# Reading a nanobody interface with an ACB domain

The target was a eukaryotic ACB domain-containing protein, from a family known for binding acyl-CoA.

Target sequence: MPKTFEEAAAAIKDWNPTNQPSNDDKLTIYALYKQATVGDNNTPRPGMFDLTGKAKHDAWTAKKGLSQEDAKAAYVAEVERQMSVYQ

The binder was a 119-residue nanobody (VHH).

Starting sequence: QVQLVESGGGLVQAGGSLRLSCAASGSVSNVFANGWYRQAPGKQRELVAAITVDGNTVYADSVKGRFTISRDNAKNTVYLQMNSLKPGDTAVYYCNLQLFYHYRFTNYWGQGTQVTVSS

Predicted complex (target, then binder):
């Protein structure tokens, strides 16, 4: 059975692979979670003093327009993909 | 819980060099980035240098060409090599660690190490 959104979120909480996901893959999971739980990013872009915050903001902004329902489905697929790729 | 242990600060003459180290202890996984920040009295904390786990770096304009950030992934340790030090580099230097853990980016900060550059 495919995971629900809630099951995928719970599964990744305990997930600690030996091979860590790339930063791009970390940002993708983050962005889909934010789009699924909050929706479109309407926050201002962080300044130069927040390198990580800029990356997170830009990744979430790139999901703009994806419905929360579709973002939940994409999140589940991405969690399953990353769990198969990173061991 | 992660703890950051900084070392290598101190007093140095202008033109001299120091190497700061910041070792992460505890269970460390899902590192996104490390950074070095500094704060002089009465001033805002400013970014000095950052390095992602993928090896990308960024430097403040005031330190480019003089400072080098590096990371030893096996030791979970980040370094800041500071060359050609100037009195204006005098500050408390703080290590930063950004993790991606439980869908969250979490910041950890070291206690700070004093760097004093005398003329």
């Amino acid at each position: 059975m495919p995971k629900t959104f809630e099951e995928a979120a719970a599964a990744i909480k305990d997930w600690n692979p030996t091979n860590q996901p790339s930063n791009d893959d970390k940002l993708t999971i983050y962005a889909l979670y934010k789009q699924a739980t909050v929706g479109d990013n309407n926050t201002p872009r962080p300044g130069m003093f927040d390198l990580t915050g800029k990356a997170k903001h830009d990744a979430w902004t790139a999901k703009k327009g994806l419905s929360q329902e579709d973002a939940k489905a994409a999140y589940v697929a991405e969690v399953e993909r990353q769990m198969s790729v990173y061991q | 819980q992660v703890q950051l242990v900084e070392s290598g600060g101190g007093l140095v003459q202008a033109g001299g060099s120091l190497r700061l180290s910041c070792a992460a202890s505890g269970s460390v996984s899902n590192v996104f980035a490390n950074g070095w920040y500094r704060q002089a009295p009465g001033k805002q904390r400013e970014l000095v240098a950052a390095i992602t786990v993928d090896g990308n770096t960024v430097y403040a304009d005031s330190v480019k060409g003089r400072f080098t950030i590096s990371r030893d992934n096996a030791k979970n340790t980040v370094y800041l090599q500071m060359n050609s030090l100037k009195p204006g580099d005098t500050a408390v230097y703080y290590c930063n660690l950004q993790l991606f853990y439980h869908y969250r980016f979490t910041n950890y900060w070291g206690q700070g190490t004093q760097v004093t550059v005398s003329s």

The target site combined helical residues (I12, N23, K26, L27, I29, L51, T52, A55, K56, Q82) with loop residues (W15, N16, P17, Q20, P21, M48, F49). Numbering runs sequentially along each chain, without an antibody scheme, and all mutations were in the binder. Every structure and binding effect here was computed, not measured.

## Step 1. F32L+V53A

F32 in CDR1 packed against target N23, L27 and T52, and its backbone hydrogen-bonded to N23. V53 in CDR2 grazed target N23 and K26. The predicted affinity for F32L+V53A was a large decline from the running best, then still the starting design.

No reliable pose emerged. Shrinking both side chains may have weakened packing, but their effects could not be separated.

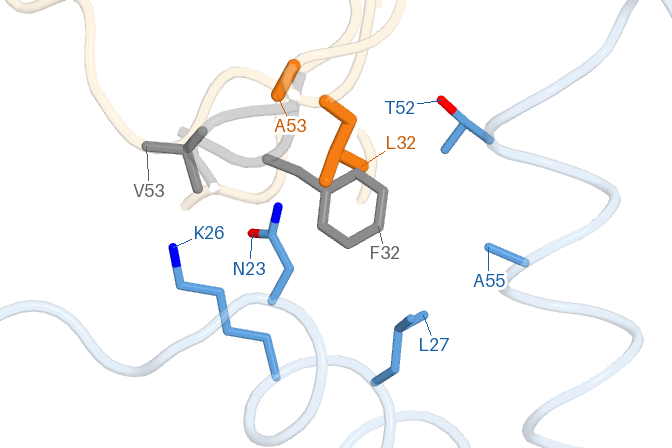
F32L+V53A beside target N23, K26, L27, T52 and A55, with old side chains gray, new ones orange and target residues blue. Each close-up shows one of several predicted models, with close polar atoms joined by dashes; the text goes by what most predictions agree on, which may be fewer bonds.

## Step 2. Y101P

Y101 in CDR3 had no steady target contact. Against the running best, the Y101P variant won on predicted affinity and was carried forward.

The pose shifted, with P101 brushing target Q20 and K26. Binder F100 gained packing on target N23, while binder H102 lost its packing on target K13. Proline restricts the backbone and may have steadied a useful loop shape.

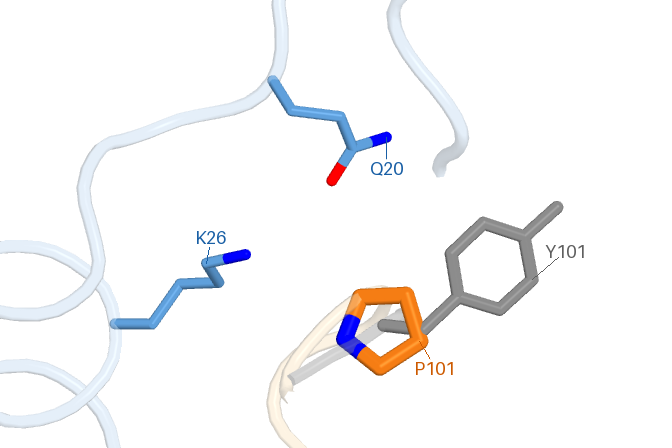
Y101P near target Q20 and K26, with the old binder laid onto the new pose.

## Step 3. N30S

N30 in CDR1 lay against target Q20. N30S, when placed in the running best, shifted modelled binding favorably and was kept.

S30 hydrogen-bonded to target K26. Its short hydroxyl side chain plausibly suited that polar partner better than the longer amide did.

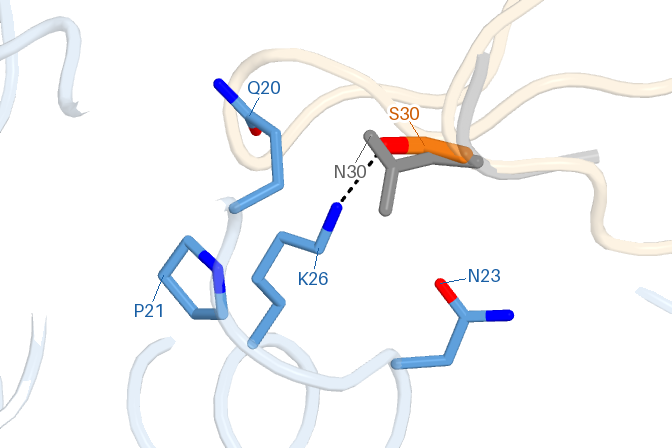
N30S with target Q20, P21, N23 and K26.

## Step 4. V28I

V28 in CDR1 made no consistent contact with the target. V28I tended to worsen computed binding and was set aside.

I28 made no consistent contact either, so the interface did not explain the result.

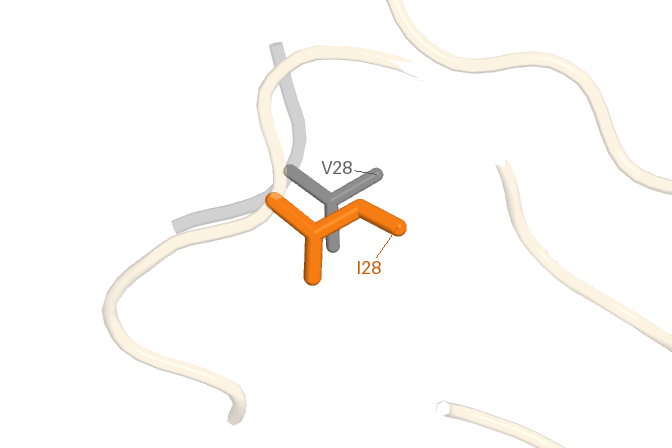
V28I, with no target residue close enough to be drawn.

## Step 5. S30V+Y59P

S30 hydrogen-bonded to target K26, while Y59 in CDR2 had no lasting target contact. S30V+Y59P was expected to lower affinity, and the running best stood.

V30 rested on target Q20, and P59 grazed target M48. Valine's lack of a hydroxyl may have mattered, but so may the backbone constraint from proline.

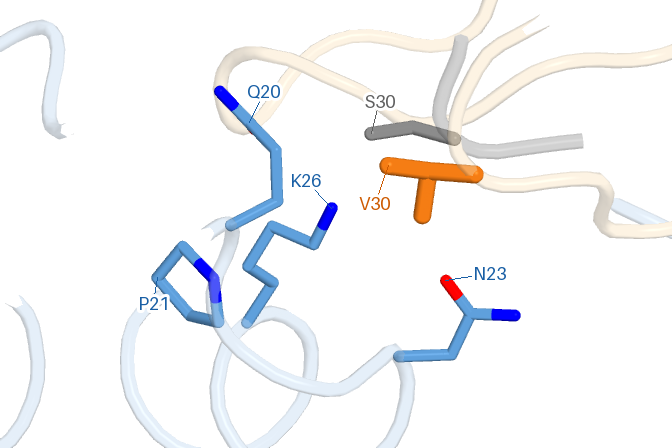
S30V with target Q20, P21, N23 and K26.

## Step 6. F105L

F105 in CDR3 packed against target L27, T52 and K56. The affinity prediction for F105L was a steep decline from the running best.

The variant could not be placed with confidence. Leucine preserved hydrophobicity, but probably could not cover this patch as a broad, flat ring did.

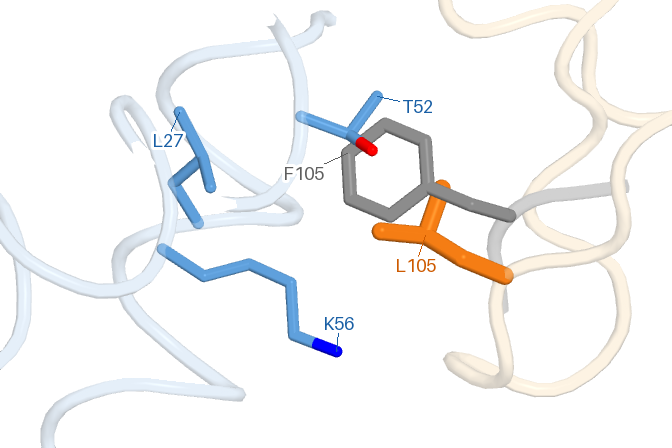
F105L with target L27, T52 and K56.

## Step 7. Y103E

Y103 in CDR3 nestled against target I12, W15, K26 and I29 and hydrogen-bonded to Q82. Against the running best, the Y103E variant lost heavily on predicted affinity.

E103 packed on target Y33 instead, and the pose moved. Binder S30 switched its hydrogen bond from target K26 to Q20, and binder F32 left target L51. A charged carboxylate was probably a poor substitute for a ring in these largely nonpolar surroundings.

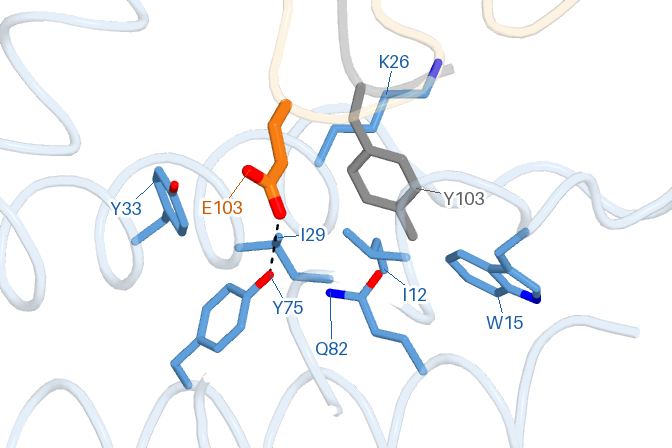
Y103E with target I12, W15, K26, I29, Y33, Y75 and Q82.

## Step 8. H102Y

H102 in CDR3 only brushed target N16. H102Y, placed in the running best, shifted modelled binding unfavorably.

Y102 both packed on target N16 and hydrogen-bonded to it, so the contacts did not account for the decline. Added contacts were no guarantee of a better design.

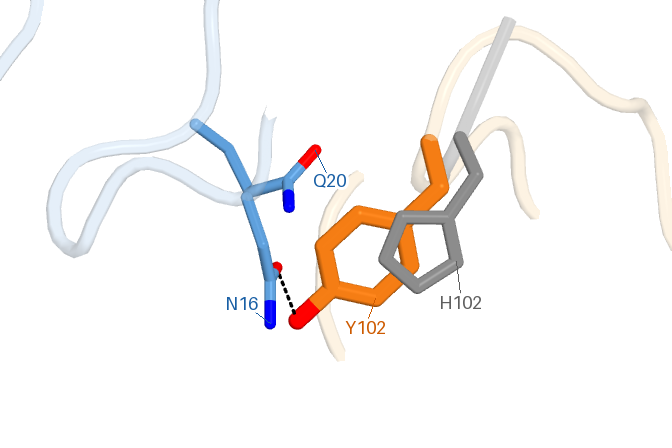
H102Y with target N16 and Q20.

## Step 9. F32W

In the running best, F32 now sat against target L51, T52 and A55. F32W worsened computed binding greatly.

W32 retained target A55 but exchanged L51 and T52 for N23 and L27. The larger indole may not have fitted where the phenyl ring had been.

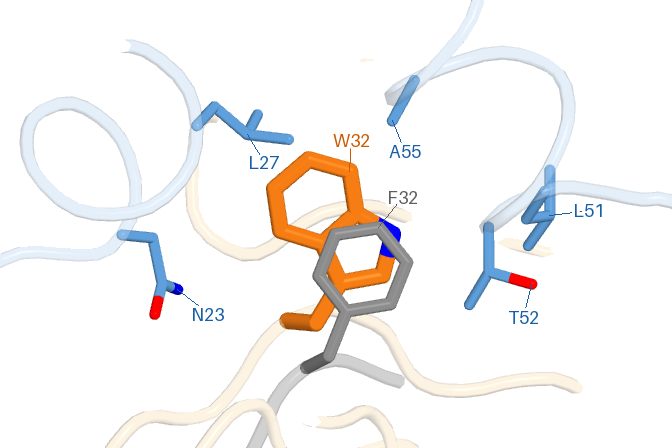
F32W with target N23, L27, L51, T52 and A55.

## Step 10. F100D

F100 in CDR3 packed against target N23, K26 and L27, and its backbone hydrogen-bonded to K26. F100D was expected to lower affinity sharply.

No dependable pose was found. Aspartate might pair with a lysine, but the ring had probably been valuable for covering the nonpolar parts of target K26 and L27.

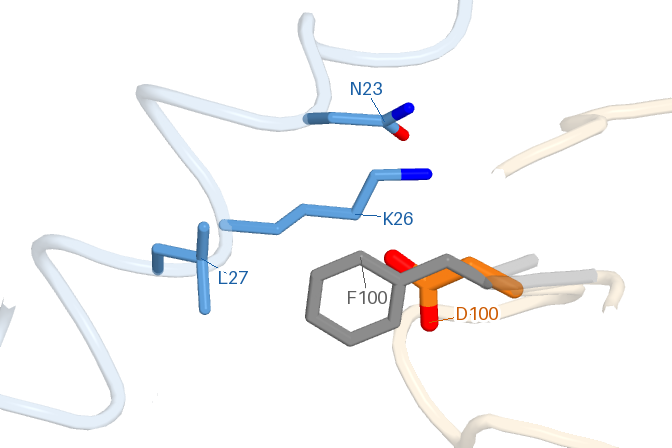
F100D near target N23, K26 and L27, with the variant laid onto the earlier design's pose.

## Step 11. Y103W+F105I

Y103 touched target I12, W15, K26, I29 and Q82, while F105 touched target L27, T52 and K56. Predicted affinity for Y103W+F105I fell far below the running best.

The pose was uncertain. Tryptophan added bulk and removed a hydroxyl, while isoleucine removed a ring, and either could have been responsible.

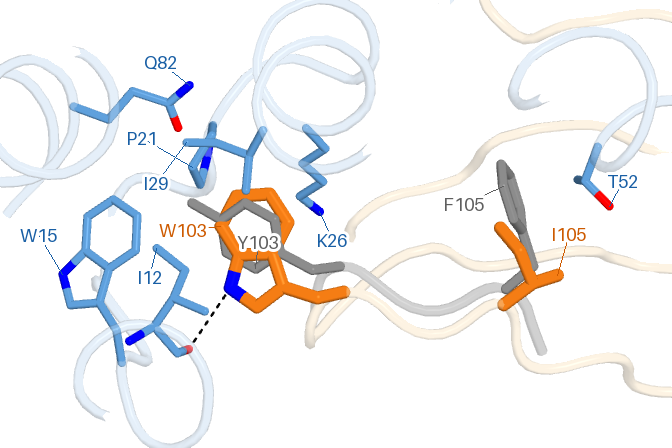
Y103W+F105I with target I12, W15, P21, K26, I29, T52 and Q82.

## Step 12. F100G

F100 lay across target N23, K26 and L27. Against the running best, the F100G variant lost by a wide margin on predicted affinity.

G100 scarcely reached target K26. The pose shifted, breaking the bond from binder S30 to target K26 and moving binder F32 from target L51 toward N23. This suggested that the F100 ring also helped position CDR1.

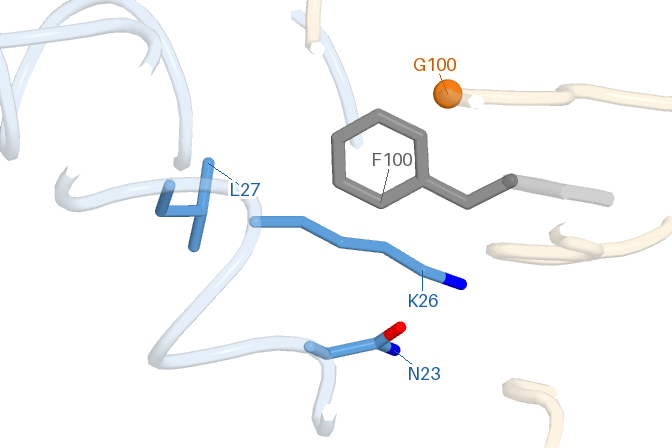
F100G with target N23, K26 and L27.

## Step 13. F100L

F100 had both packing and a backbone hydrogen bond at target K26, flanked by contacts with N23 and L27. F100L, placed in the running best, shifted modelled binding very unfavorably.

No trustworthy pose resulted. Taken with aspartate and glycine, leucine suggested that the ring's size and shape mattered beyond hydrophobicity alone.

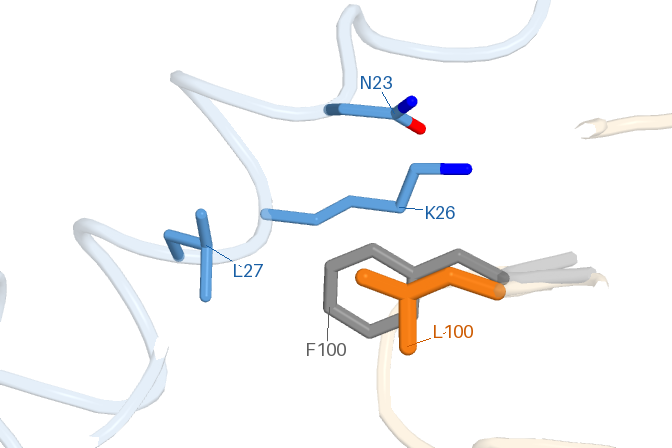
F100L near target N23, K26 and L27, with the variant laid onto the earlier design's pose.

## Step 14. V28I+H102N

V28 lacked steady target contact, and H102 grazed target N16. V28I+H102N tended to improve computed binding, and both mutations were carried forward.

I28 still had no steady partner, but N102 hydrogen-bonded to target Q20 through both backbone and side chain. Since V28I alone had fared worse on the same background, the compact amide was the likelier source of the gain, though H102N was not tested alone.

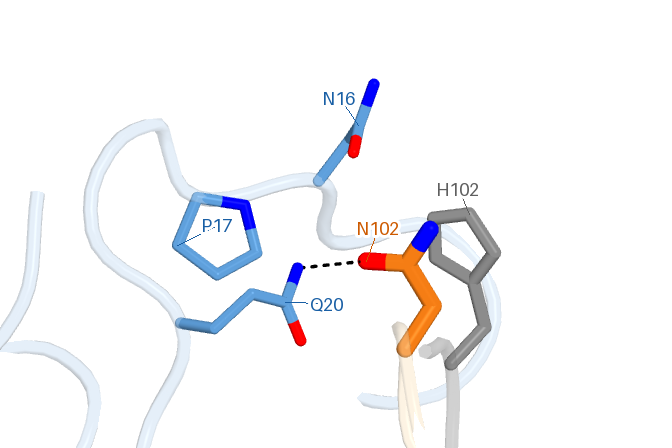
H102N with target N16, P17 and Q20.

## Step 15. F32Y+F100V

F32 packed on target L51, T52 and A55, and F100 on target N23, K26 and L27. F32Y+F100V was expected to lower affinity substantially.

Y32 traded target A55 for N23, and V100 kept only its contacts with target K26. New contacts elsewhere, including binder Y37 with the backbone of target F49, did not compensate. Losing the ring at position 100 fitted the earlier pattern, but F32Y may also have contributed.

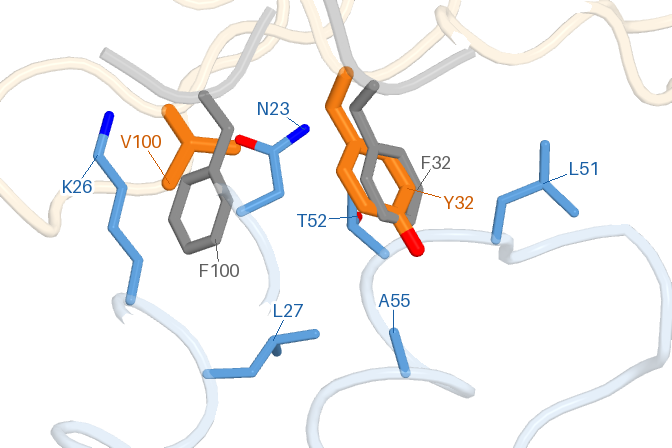
F32Y+F100V with target N23, K26, L27, L51, T52 and A55.

## Step 16. Y59H+N102K

Y59 lightly touched target M48, and N102 hydrogen-bonded to target Q20. The affinity prediction for Y59H+N102K was a large decline from the running best.

H59 still grazed target M48, while K102 merely brushed target N16, Q20 and K26. The lost hydrogen bonds and a positive charge near target K26 were plausible causes, although neither mutation was isolated.

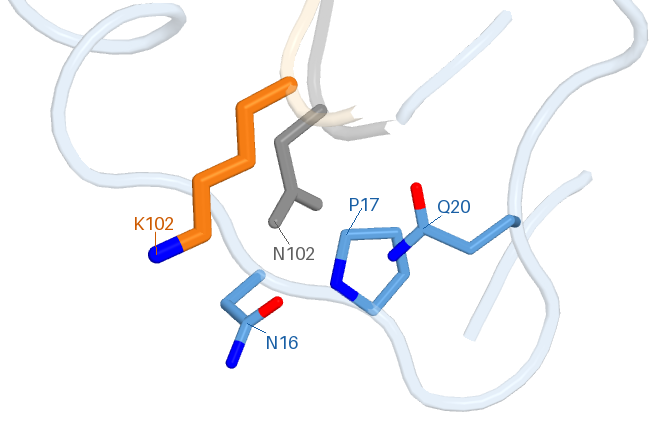
N102K with target N16, P17 and Q20.

## Step 17. V53S+F100L

V53 skimmed target N23, and F100 covered target N23, K26 and L27. Against the running best, the V53S+F100L variant lost badly on predicted affinity.

S53 gained a hydrogen bond to target N23. L100 held on to target N23 and K26 but missed L27. Given step 13, F100L was the likelier cause, and the new bond did not rescue it.

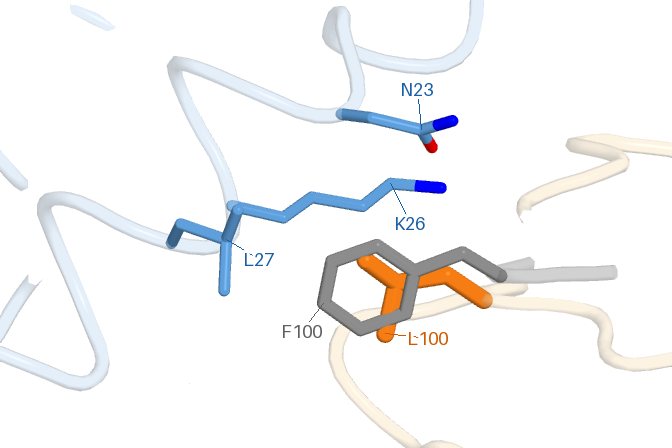
F100L with target N23, K26 and L27.

## What the target wants from a binder

The best design came from step 14 and carried V28I+N30S+Y101P+H102N. It had a confidently modelled interface and was predicted to bind far better than the start.

Final sequence: QVQLVESGGGLVQAGGSLRLSCAASGSISSVFANGWYRQAPGKQRELVAAITVDGNTVYADSVKGRFTISRDNAKNTVYLQMNSLKPGDTAVYYCNLQLFPNYRFTNYWGQGTQVTVSS

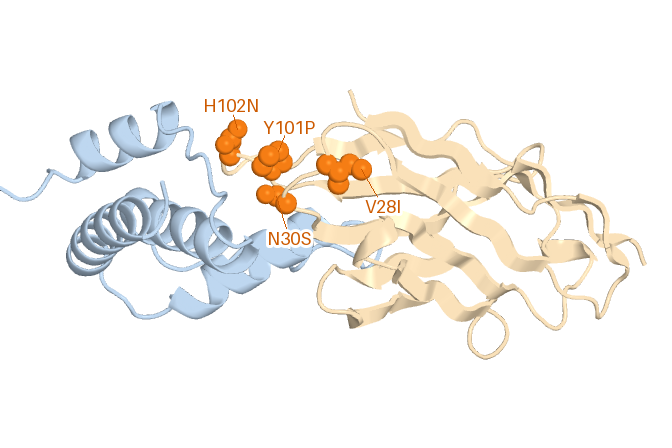
The whole final complex, with the target pale blue, the binder pale orange and side chains that differ from the start as orange spheres.

The predictions favored an aromatic core in the binder: F32 on target L51, T52 and A55; F100 on target N23, K26 and L27; F105 on target L27, T52 and K56; and Y103 among target I12, W15, K26 and I29, bonding to Q82. Binder L47 and V58 added nonpolar packing on target F49 and M48, respectively.

Around that core, they favored proline at binder position 101 and small polar side chains, with S30 bonding to target K26 and N102 to target Q20. I28 came along without evidence of its own benefit.

They argued against replacing the rings at binder positions 100 and 105 with leucine, removing the side chain at 100, placing acids at 100 or 103, and enlarging 32 to tryptophan or 102 to tyrosine. Overall, they favored keeping the fitted rings and tuning the loop residues beside them.